The target was a DUF559 domain-containing protein from Caulobacterales: MNRTALARRLRQRQTFAEKALWTLVRNRRLGGFKFQRQAVIDRYIVDFVCESAKVIVELDGAAHDGREEHDANRARILEPCGYLVLRFRNEQVLVDPGGTTDEILTVLRMGRA

The starting binder was an antibody Fv: VH: EVQLQESGPSLVKPSQTLSLTCSVTGDSISSGDLSWIRKFPGNKLEYMGYIDYDDDTDYHPSLKSRISITRDTSKNQYYLQLNSVTTEDTATYYCASWDGDVWGAGTTVTVSS VL: DIVLTQSPATLSVTPGDSVSLSCRASQSVYGFLHWYQQKSHESPRLLIKYAYTLMSGIPSRFSGSGSGTDFTLSINSVETEDFGMYFCQQSLLDPETFGGGTKLEIK

In silico complex, binder last:
Amino acid sequence: MNRTALARRLRQRQTFAEKALWTLVRNRRLGGFKFQRQAVIDRYIVDFVCESAKVIVELDGAAHDGREEHDANRARILEPCGYLVLRFRNEQVLVDPGGTTDEILTVLRMGRA
Amino acid sequence: EVQLQESGPSLVKPSQTLSLTCSVTGDSISSGDLSWIRKFPGNKLEYMGYIDYDDDTDYHPSLKSRISITRDTSKNQYYLQLNSVTTEDTATYYCASWDGDVWGAGTTVTVSS
Amino acid sequence: DIVLTQSPATLSVTPGDSVSLSCRASQSVYGFLHWYQQKSHESPRLLIKYAYTLMSGIPSRFSGSGSGTDFTLSINSVETEDFGMYFCQQSLLDPETFGGGTKLEIK
Repeated sequence: MNRTALARRLRQRQTFAEKALWTLVRNRRLGGFKFQRQAVIDRYIVDFVCESAKVIVELDGAAHDGREEHDANRARILEPCGYLVLRFRNEQVLVDPGGTTDEILTVLRMGRA
Repeated sequence: EVQLQESGPSLVKPSQTLSLTCSVTGDSISSGDLSWIRKFPGNKLEYMGYIDYDDDTDYHPSLKSRISITRDTSKNQYYLQLNSVTTEDTATYYCASWDGDVWGAGTTVTVSS
Repeated sequence: DIVLTQSPATLSVTPGDSVSLSCRASQSVYGFLHWYQQKSHESPRLLIKYAYTLMSGIPSRFSGSGSGTDFTLSINSVETEDFGMYFCQQSLLDPETFGGGTKLEIK
């Protein structure tokens, strides 16, 4: 497989992982919490956010040097605003959607105690 | 806890509109999507579509031109409307929770002259 | 649409036998595959969600395996109450789709 075909498959896989996670959390499906996707918070567009619980959920694609620094910088800005940022690998969401939702729900419920 | 019950005519003539109601008892209907599924003679199941918490709908492509799924939150009821029926629409119709954990008992509809 | 192909169409067994039912997806559904049982004159019953997660109240003789395109429902030591139809369903891409079913019947 050439690099162009590999890059296309990785982008397509990220698309499926985003759709998969949205399917799990949309329409208050996860514990009655409302999520929004592609929301603007400060200067960033985040993958998913539950504003009532101040929880952001981000999908990590293939690891890159710039991505790791970008992710650290984003968390450094968003956490002082009161948001907790959860990160999942694309494969984690796709292969184990049940475990992914359990982890997110645990965090969501801590904010309601 | 949540119980679903379908109701409507058992016989509909070709070219008419099939109208079914799903009544929800127990918990409120705000706890996720509600789906309509039908089972044809010969045990084939077809996912017809759903309506979500925000009244957004998604329909099976083969039905999109003639299906309508709606709800009335004041009555805890969901509705299926299928226009221009033919004998091929003869089936047992079910409503179900989004996760497939709760199903109605089903109502058999025959389309015949 | 994602097509789910179940095999065999009919499986005739004696109580006490162990069986495996196959579901194959036309494209990857990853872990978003679910299994239902439907006995005569009953509504479908969800047995397993997300390929392997057994629903509450379902006997442990039922198990699920697979990922991607190939999935298996296993019943260890079939009991007389297990006879009926079994359907797989995918929930990754809209519209959600069902397999054609496998009829489990007494030999």

The site had two parts. The light chain covered a largely hydrophobic helical surface, including Phe16, Ala20, Leu24, Leu94, Pro97 and Gly98, with the acidic Asp96 and Asp102 nearby. The heavy chain faced a positively charged loop running from Arg26 to Arg29.

Binder residues carry the prefix H: or L: and are numbered sequentially along each chain, while target residues have no prefix. All structures and binding outcomes here were computed, not measured. Each trial was made on, and compared with, the best design so far, called the template.

The first trial changed L:tyrosine 30 to phenylalanine and L:phenylalanine 32 to leucine. L:Tyr30 had rested on Leu94, and L:Phe32 against Ala20, Leu24, Leu94 and Pro97. Predicted binding was sharply reduced. The complex could not be modelled reliably, and the effects of the lost hydroxyl and the lost ring could not be separated.

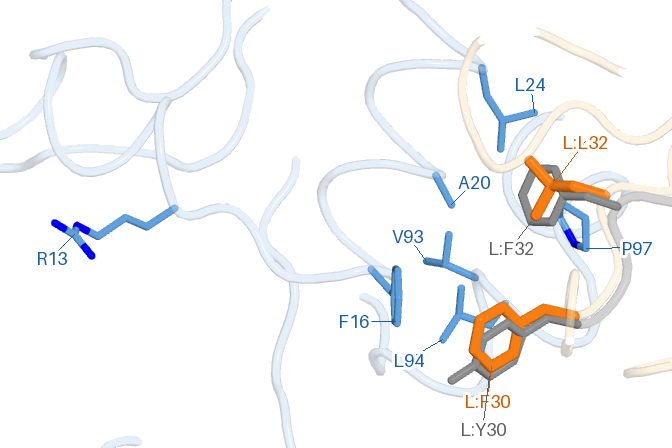
L:Tyr30 to Phe and L:Phe32 to Leu near Phe16, Ala20, Leu24, Leu94 and Pro97, with old side chains gray, new ones orange and target residues blue. Each close-up shows one of several predicted models, with close polar atoms joined by dashes; the description keeps to bonds found in a majority of the models.

Trial 2 combined H:aspartate 52 to glycine with L:glycine 31 to alanine. The aspartate had hydrogen-bonded to Asn27, and the glycine's backbone to that of Leu94. The pair was predicted to be very harmful. No dependable binding geometry emerged, and either substitution could have been responsible.

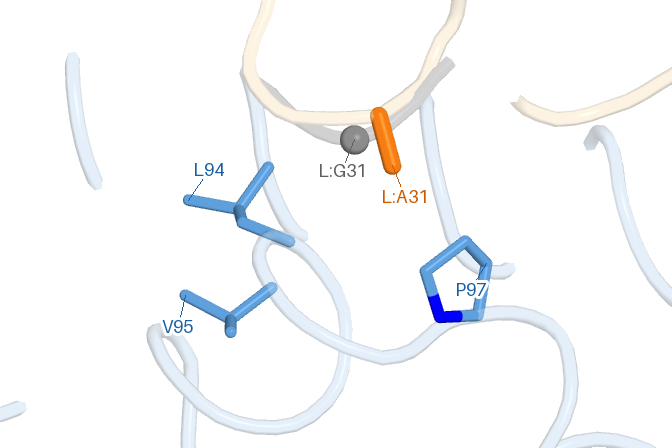
L:Gly31 to Ala beside Leu94, Val95 and Pro97.

Trial 3 changed only L:tyrosine 30 to valine, replacing the ring that lay on Leu94. The variant was predicted to bind far more weakly. Its position on the target was uncertain, but a short, branched side chain probably could not cover the same surface.

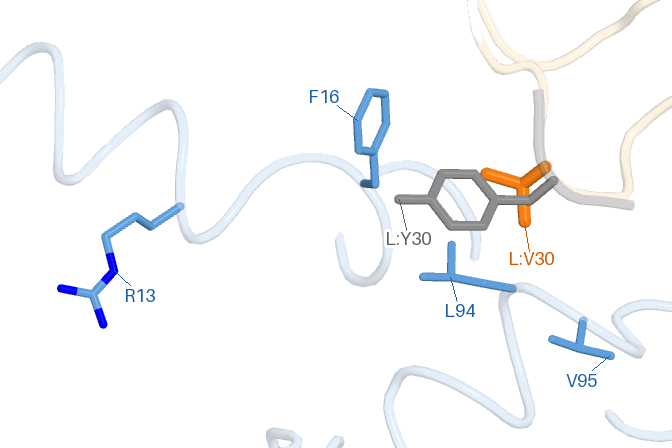
L:Tyr30 to Val with Arg13, Phe16, Leu94 and Val95.

Trial 4 took H:tyrosine 53 to methionine, where the ring had leaned on Asn27 and Arg28. This was predicted to be helpful, and the variant became the template. Methionine only grazed Arg28, while L:Tyr52, on the other chain, gained a hydrogen bond to Asp96. A more flexible side chain may have let the whole Fv settle differently.

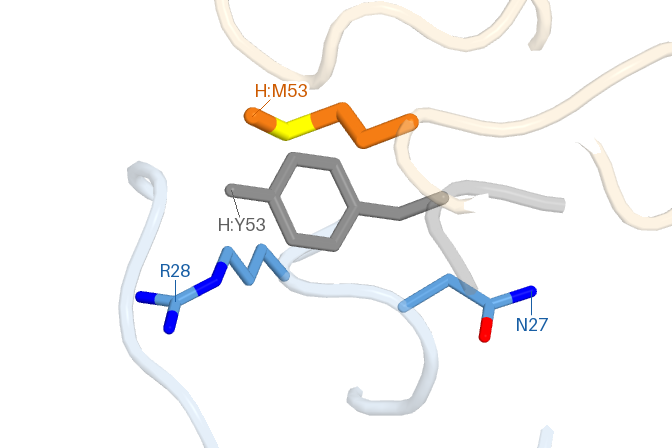
H:Tyr53 to Met next to Asn27 and Arg28.

Trial 5 made the single substitution L:phenylalanine 32 to leucine, amid Ala20, Leu24, Leu94 and Pro97. It was expected to reduce affinity greatly. No credible complex was obtained, suggesting that this hydrophobic patch needed the ring's size and flat shape. This substitution could by itself have accounted for the first trial's result.

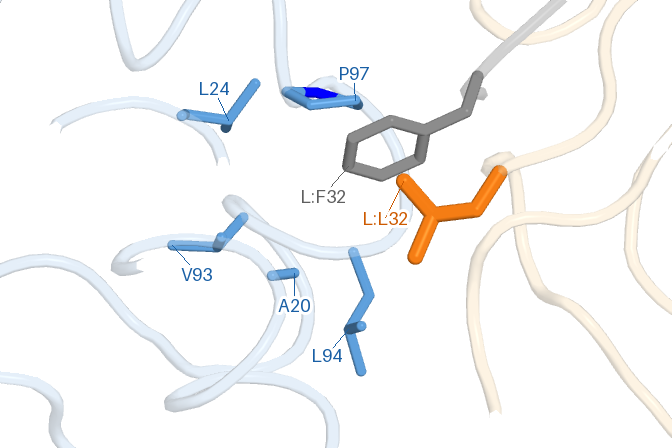
L:Phe32 to Leu among Ala20, Leu24, Val93, Leu94 and Pro97.

In trial 6 the substitution was L:glycine 31 to tryptophan, at the backbone hydrogen bond with Leu94. The design underperformed badly in silico and could not be placed with confidence. Where two backbones came so close, there was probably no room for a bulky indole.

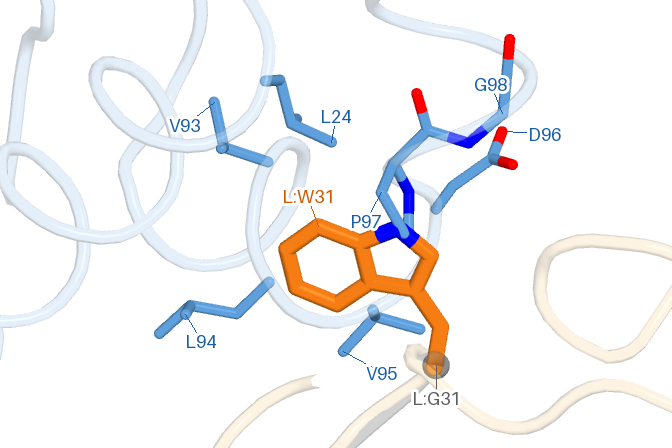
L:Gly31 to Trp, laid onto the template's pose, with Leu24 and Val93 through Gly98.

Trial 7 paired L:leucine 92 to isoleucine with L:glutamate 96 to glutamine. The leucine had touched Phe16, while the glutamate had no lasting contact. Predicted binding was improved, and both substitutions were carried forward. L:Ile92 reached Ala20 as well as Phe16, and L:Gln96 remained uninvolved. Better hydrophobic fit was a plausible cause, though removing a negative charge may also have mattered.

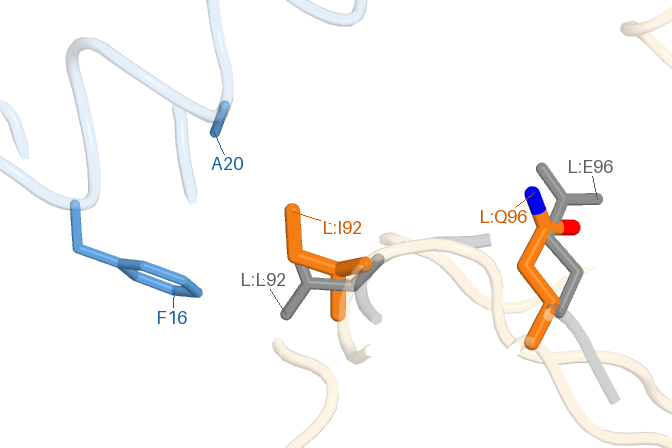
L:Leu92 to Ile and L:Glu96 to Gln, with Phe16 and Ala20.

Trial 8 introduced L:tyrosine 30 to tryptophan and L:tyrosine 50 to leucine. In the template, L:Tyr30 lay on Phe16 and Leu94, and L:Tyr50 on Leu24, Pro97 and Gly98. Predicted binding was essentially unchanged, so the template stayed. Both replacements kept those partners, the tryptophan added Val95, and L:Tyr52 gained a hydrogen bond to the Gly99 backbone. Preserved hydrophobic coverage probably explained the tolerance, although a gain and a loss could have cancelled.

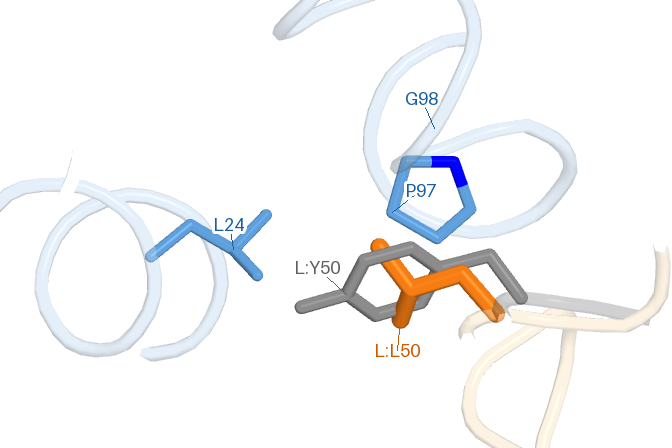
L:Tyr50 to Leu against Leu24, Pro97 and Gly98.

Trial 9 changed L:glycine 31 to alanine, at the backbone link to Leu94, and L:leucine 93 to phenylalanine, against Phe16. The variant was predicted to bind more weakly. Alanine kept the hydrogen bond and touched Val95 and Pro97, and phenylalanine still met Phe16, but L:Tyr52 lost its packing against Asp96. Even a methyl group may have nudged the light chain outward, though the larger residue at L:93 could equally have been the cause.

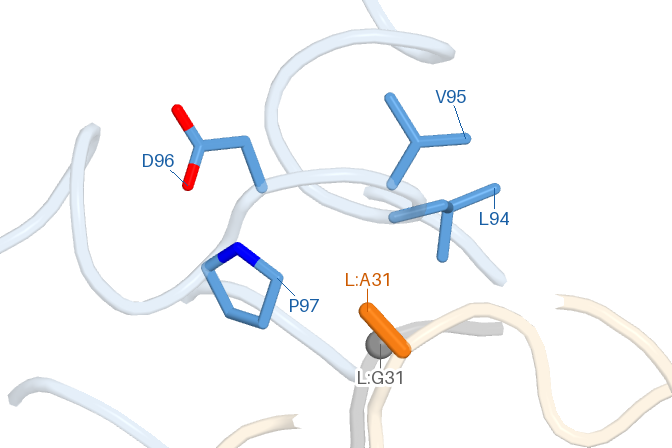
L:Gly31 to Ala with Leu94, Val95, Asp96 and Pro97.

Trial 10 lengthened H:aspartate 52 to glutamate, at a position by then salt-bridged to Arg26. The substitution was predicted to be harmless but no better, and was not kept. Glutamate bridged to both Arg26 and Arg29, while H:Tyr50 lost its hydrogen bond to Arg26 and L:Ile92 its contact with Ala20. These changes apparently balanced out.

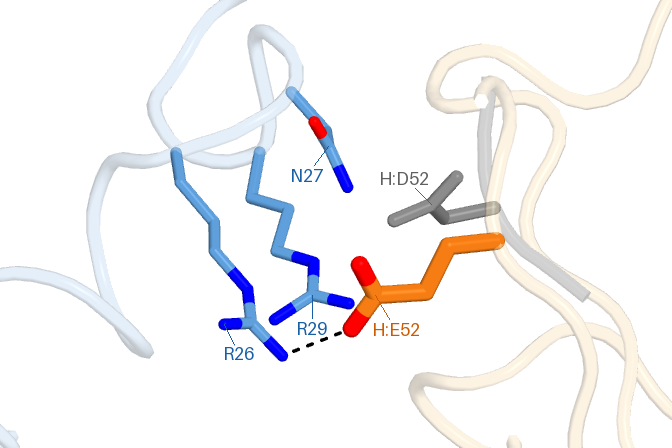
H:Asp52 to Glu facing Arg26, Asn27 and Arg29.

Trial 11 turned H:aspartate 33 to serine. The aspartate had made a hydrogen bond to Asn27 and a salt bridge with Arg29. Predicted binding was reduced. Serine only brushed Asn27, and the Fv shifted: H:Tyr50 and H:Asp52 lost their bonds to Arg26, and H:Met53 left Asn27. A new salt bridge from H:Asp58 to Arg26 and packing of H:Tyr50 on Asn27 did not compensate. H:Asp33 seemed to have held the heavy chain in register with the loop.

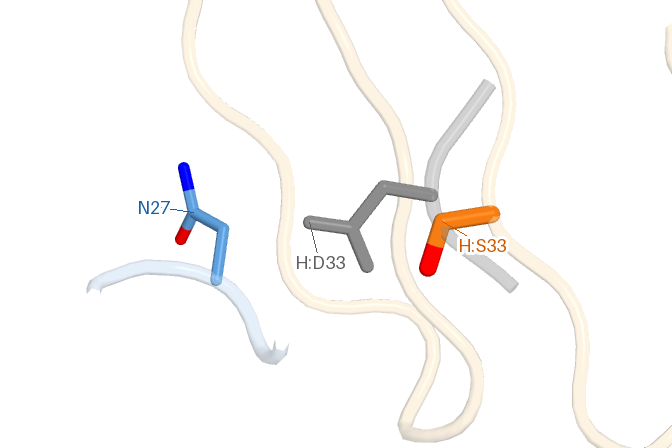
H:Asp33 to Ser near Asn27, with the old binder laid onto the new pose.

Trial 12 applied L:tyrosine 30 to valine to the current template, in which the ring touched both Phe16 and Leu94. As before, this was predicted to be severely harmful, leaving no trustworthy model of the complex. The gains made elsewhere had apparently not made the ring dispensable.

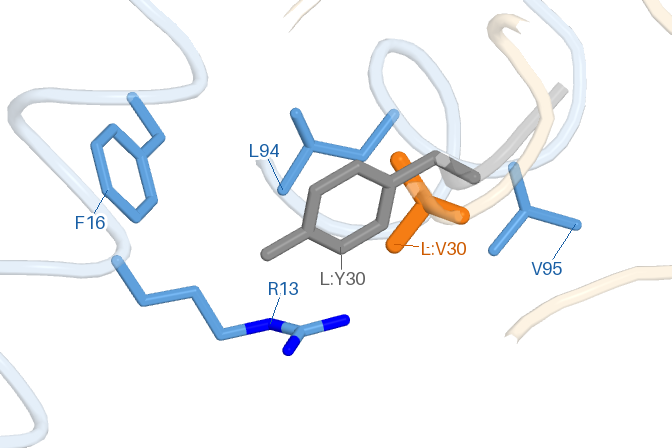
L:Tyr30 to Val alongside Arg13, Phe16, Leu94 and Val95.

Trial 13 joined H:aspartate 56 to serine with L:threonine 53 to lysine. The aspartate had no stable partner, and the threonine only skimmed Gly98. The pair was expected to enhance affinity, and this design became the template. L:Lys53 lay against Gly98 and formed a salt bridge with Asp102, L:Tyr52 gained a hydrogen bond to the Gly99 backbone, and H:Ser56 made no regular contact. The long, positive side chain reaching an acid was the likelier explanation, but neither substitution was tested alone.

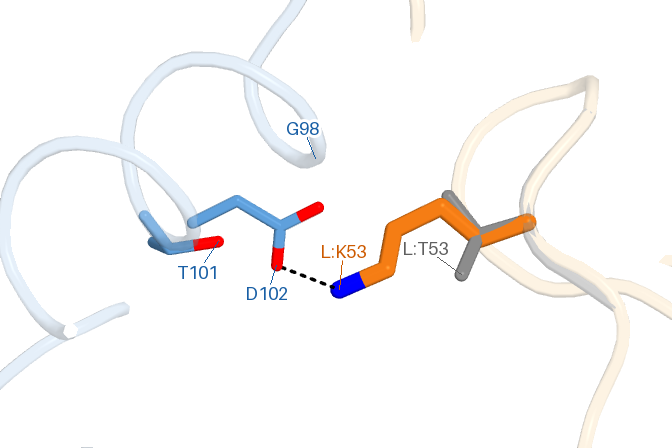
L:Thr53 to Lys with Gly98, Thr101 and Asp102, the old binder laid onto the new pose.

Trial 14 made the substitutions L:tyrosine 30 to arginine and L:tyrosine 50 to leucine. The first ring had covered Phe16 and Leu94, the second Leu24, Pro97 and Gly98. This design underperformed the template in silico. Arginine formed a salt bridge with Glu91 and touched Leu94 and Val95, but gave up Phe16, and this time the leucine missed Leu24. The new charge pair apparently could not repay the lost hydrophobic contacts.

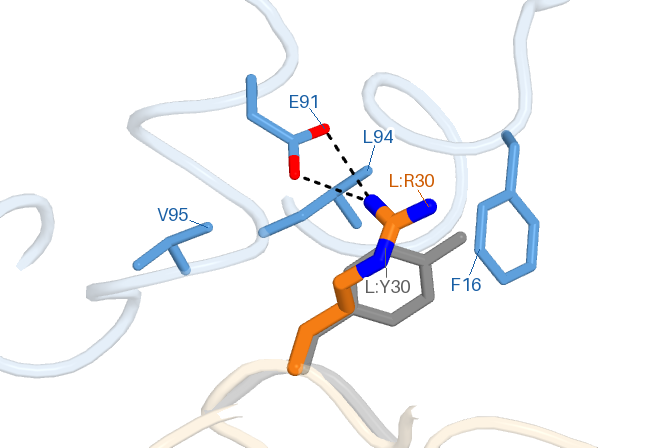
L:Tyr30 to Arg among Phe16, Glu91, Leu94 and Val95.

Trial 15 changed H:aspartate 52 to phenylalanine and L:tyrosine 30 to phenylalanine. The aspartate had bonded to Arg26 and Asn27, and the tyrosine had lain on Phe16 and Leu94. The combination was expected to reduce affinity. L:Phe30 kept both contacts, whereas H:Phe52 merely rested against Arg26, and H:Tyr50 lost its hydrogen bond there. That pointed to the missing acid, although a role for the tyrosine hydroxyl was not excluded.

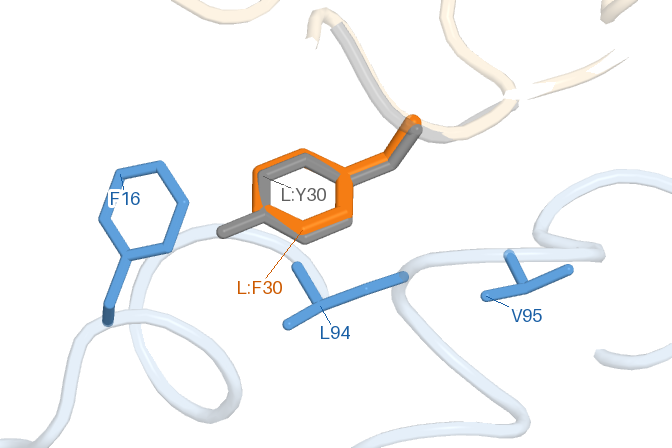
L:Tyr30 to Phe with Phe16, Leu94 and Val95.

Trial 16 changed H:serine 31 to proline, where the serine had touched Asn27. Predicted binding was about the same, and the template was retained. Proline had no persistent contact with the target, so the serine's had probably contributed little.

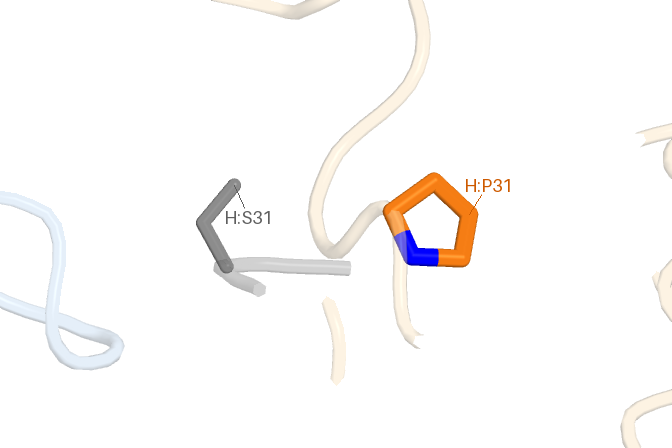
H:Ser31 to Pro, with the old binder laid onto the new pose and no target residue near enough to draw.

Trial 17 combined L:tyrosine 30 to arginine with L:tyrosine 52 to arginine. L:Tyr30 had covered Phe16 and Leu94, while L:Tyr52 had packed against Asp96 and hydrogen-bonded to both it and the Gly99 backbone. The variant was predicted to bind much more weakly. L:Arg30 retained only Leu94, and L:Arg52 kept only Asp96, now through a salt bridge. Charge again seemed a poor trade for well-seated rings, though neither substitution's share was isolated.

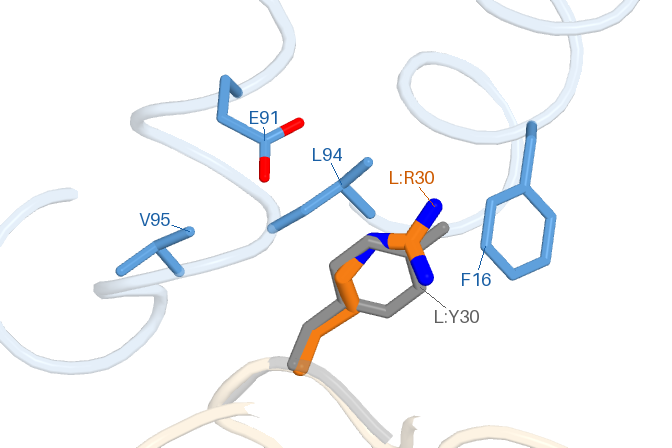
L:Tyr30 to Arg near Phe16, Glu91, Leu94 and Val95.

The best design overall came from trial 13. It carried H:Met53, H:Ser56, L:Lys53, L:Ile92 and L:Gln96, had a confidently modelled interface, and was predicted to bind far more tightly than the starting Fv.

Its sequence was: VH: EVQLQESGPSLVKPSQTLSLTCSVTGDSISSGDLSWIRKFPGNKLEYMGYIDMDDSTDYHPSLKSRISITRDTSKNQYYLQLNSVTTEDTATYYCASWDGDVWGAGTTVTVSS VL: DIVLTQSPATLSVTPGDSVSLSCRASQSVYGFLHWYQQKSHESPRLLIKYAYKLMSGIPSRFSGSGSGTDFTLSINSVETEDFGMYFCQQSILDPQTFGGGTKLEIK

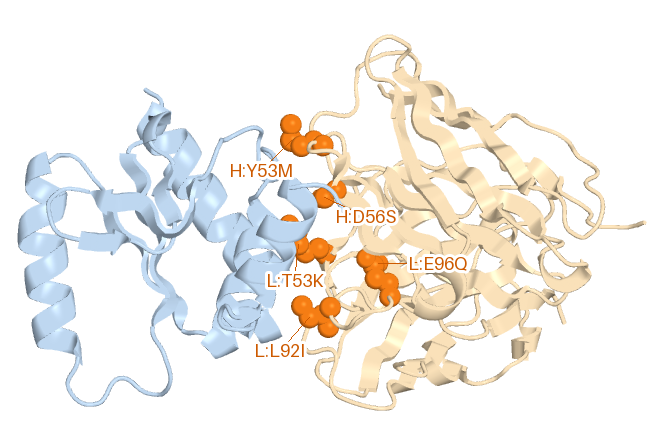
The final complex, with the target pale blue, the binder pale orange and the side chains that differ from the start as orange spheres.

On the helical surface, the predictions favored phenylalanine at L:32, a large aromatic at L:30 over Phe16 and Leu94, and glycine at L:31, where the backbones met. Hydrophobic residues at L:50, L:92 and L:93 completed that face. On the basic loop, they favored aspartate at H:33 and either acid at H:52, with H:Tyr50 bonding to Arg26 and H:Trp98 lying against Arg29. Around the edges they favored methionine over tyrosine at H:53 and, on evidence from paired substitutions, tyrosine at L:52 and a lysine at L:53 reaching Asp102.

The changes to avoid, by the same predictions, were shrinking the rings at L:30 or L:32, adding bulk at L:31, removing the acids facing the arginine loop, and giving up aromatic packing for a new salt bridge.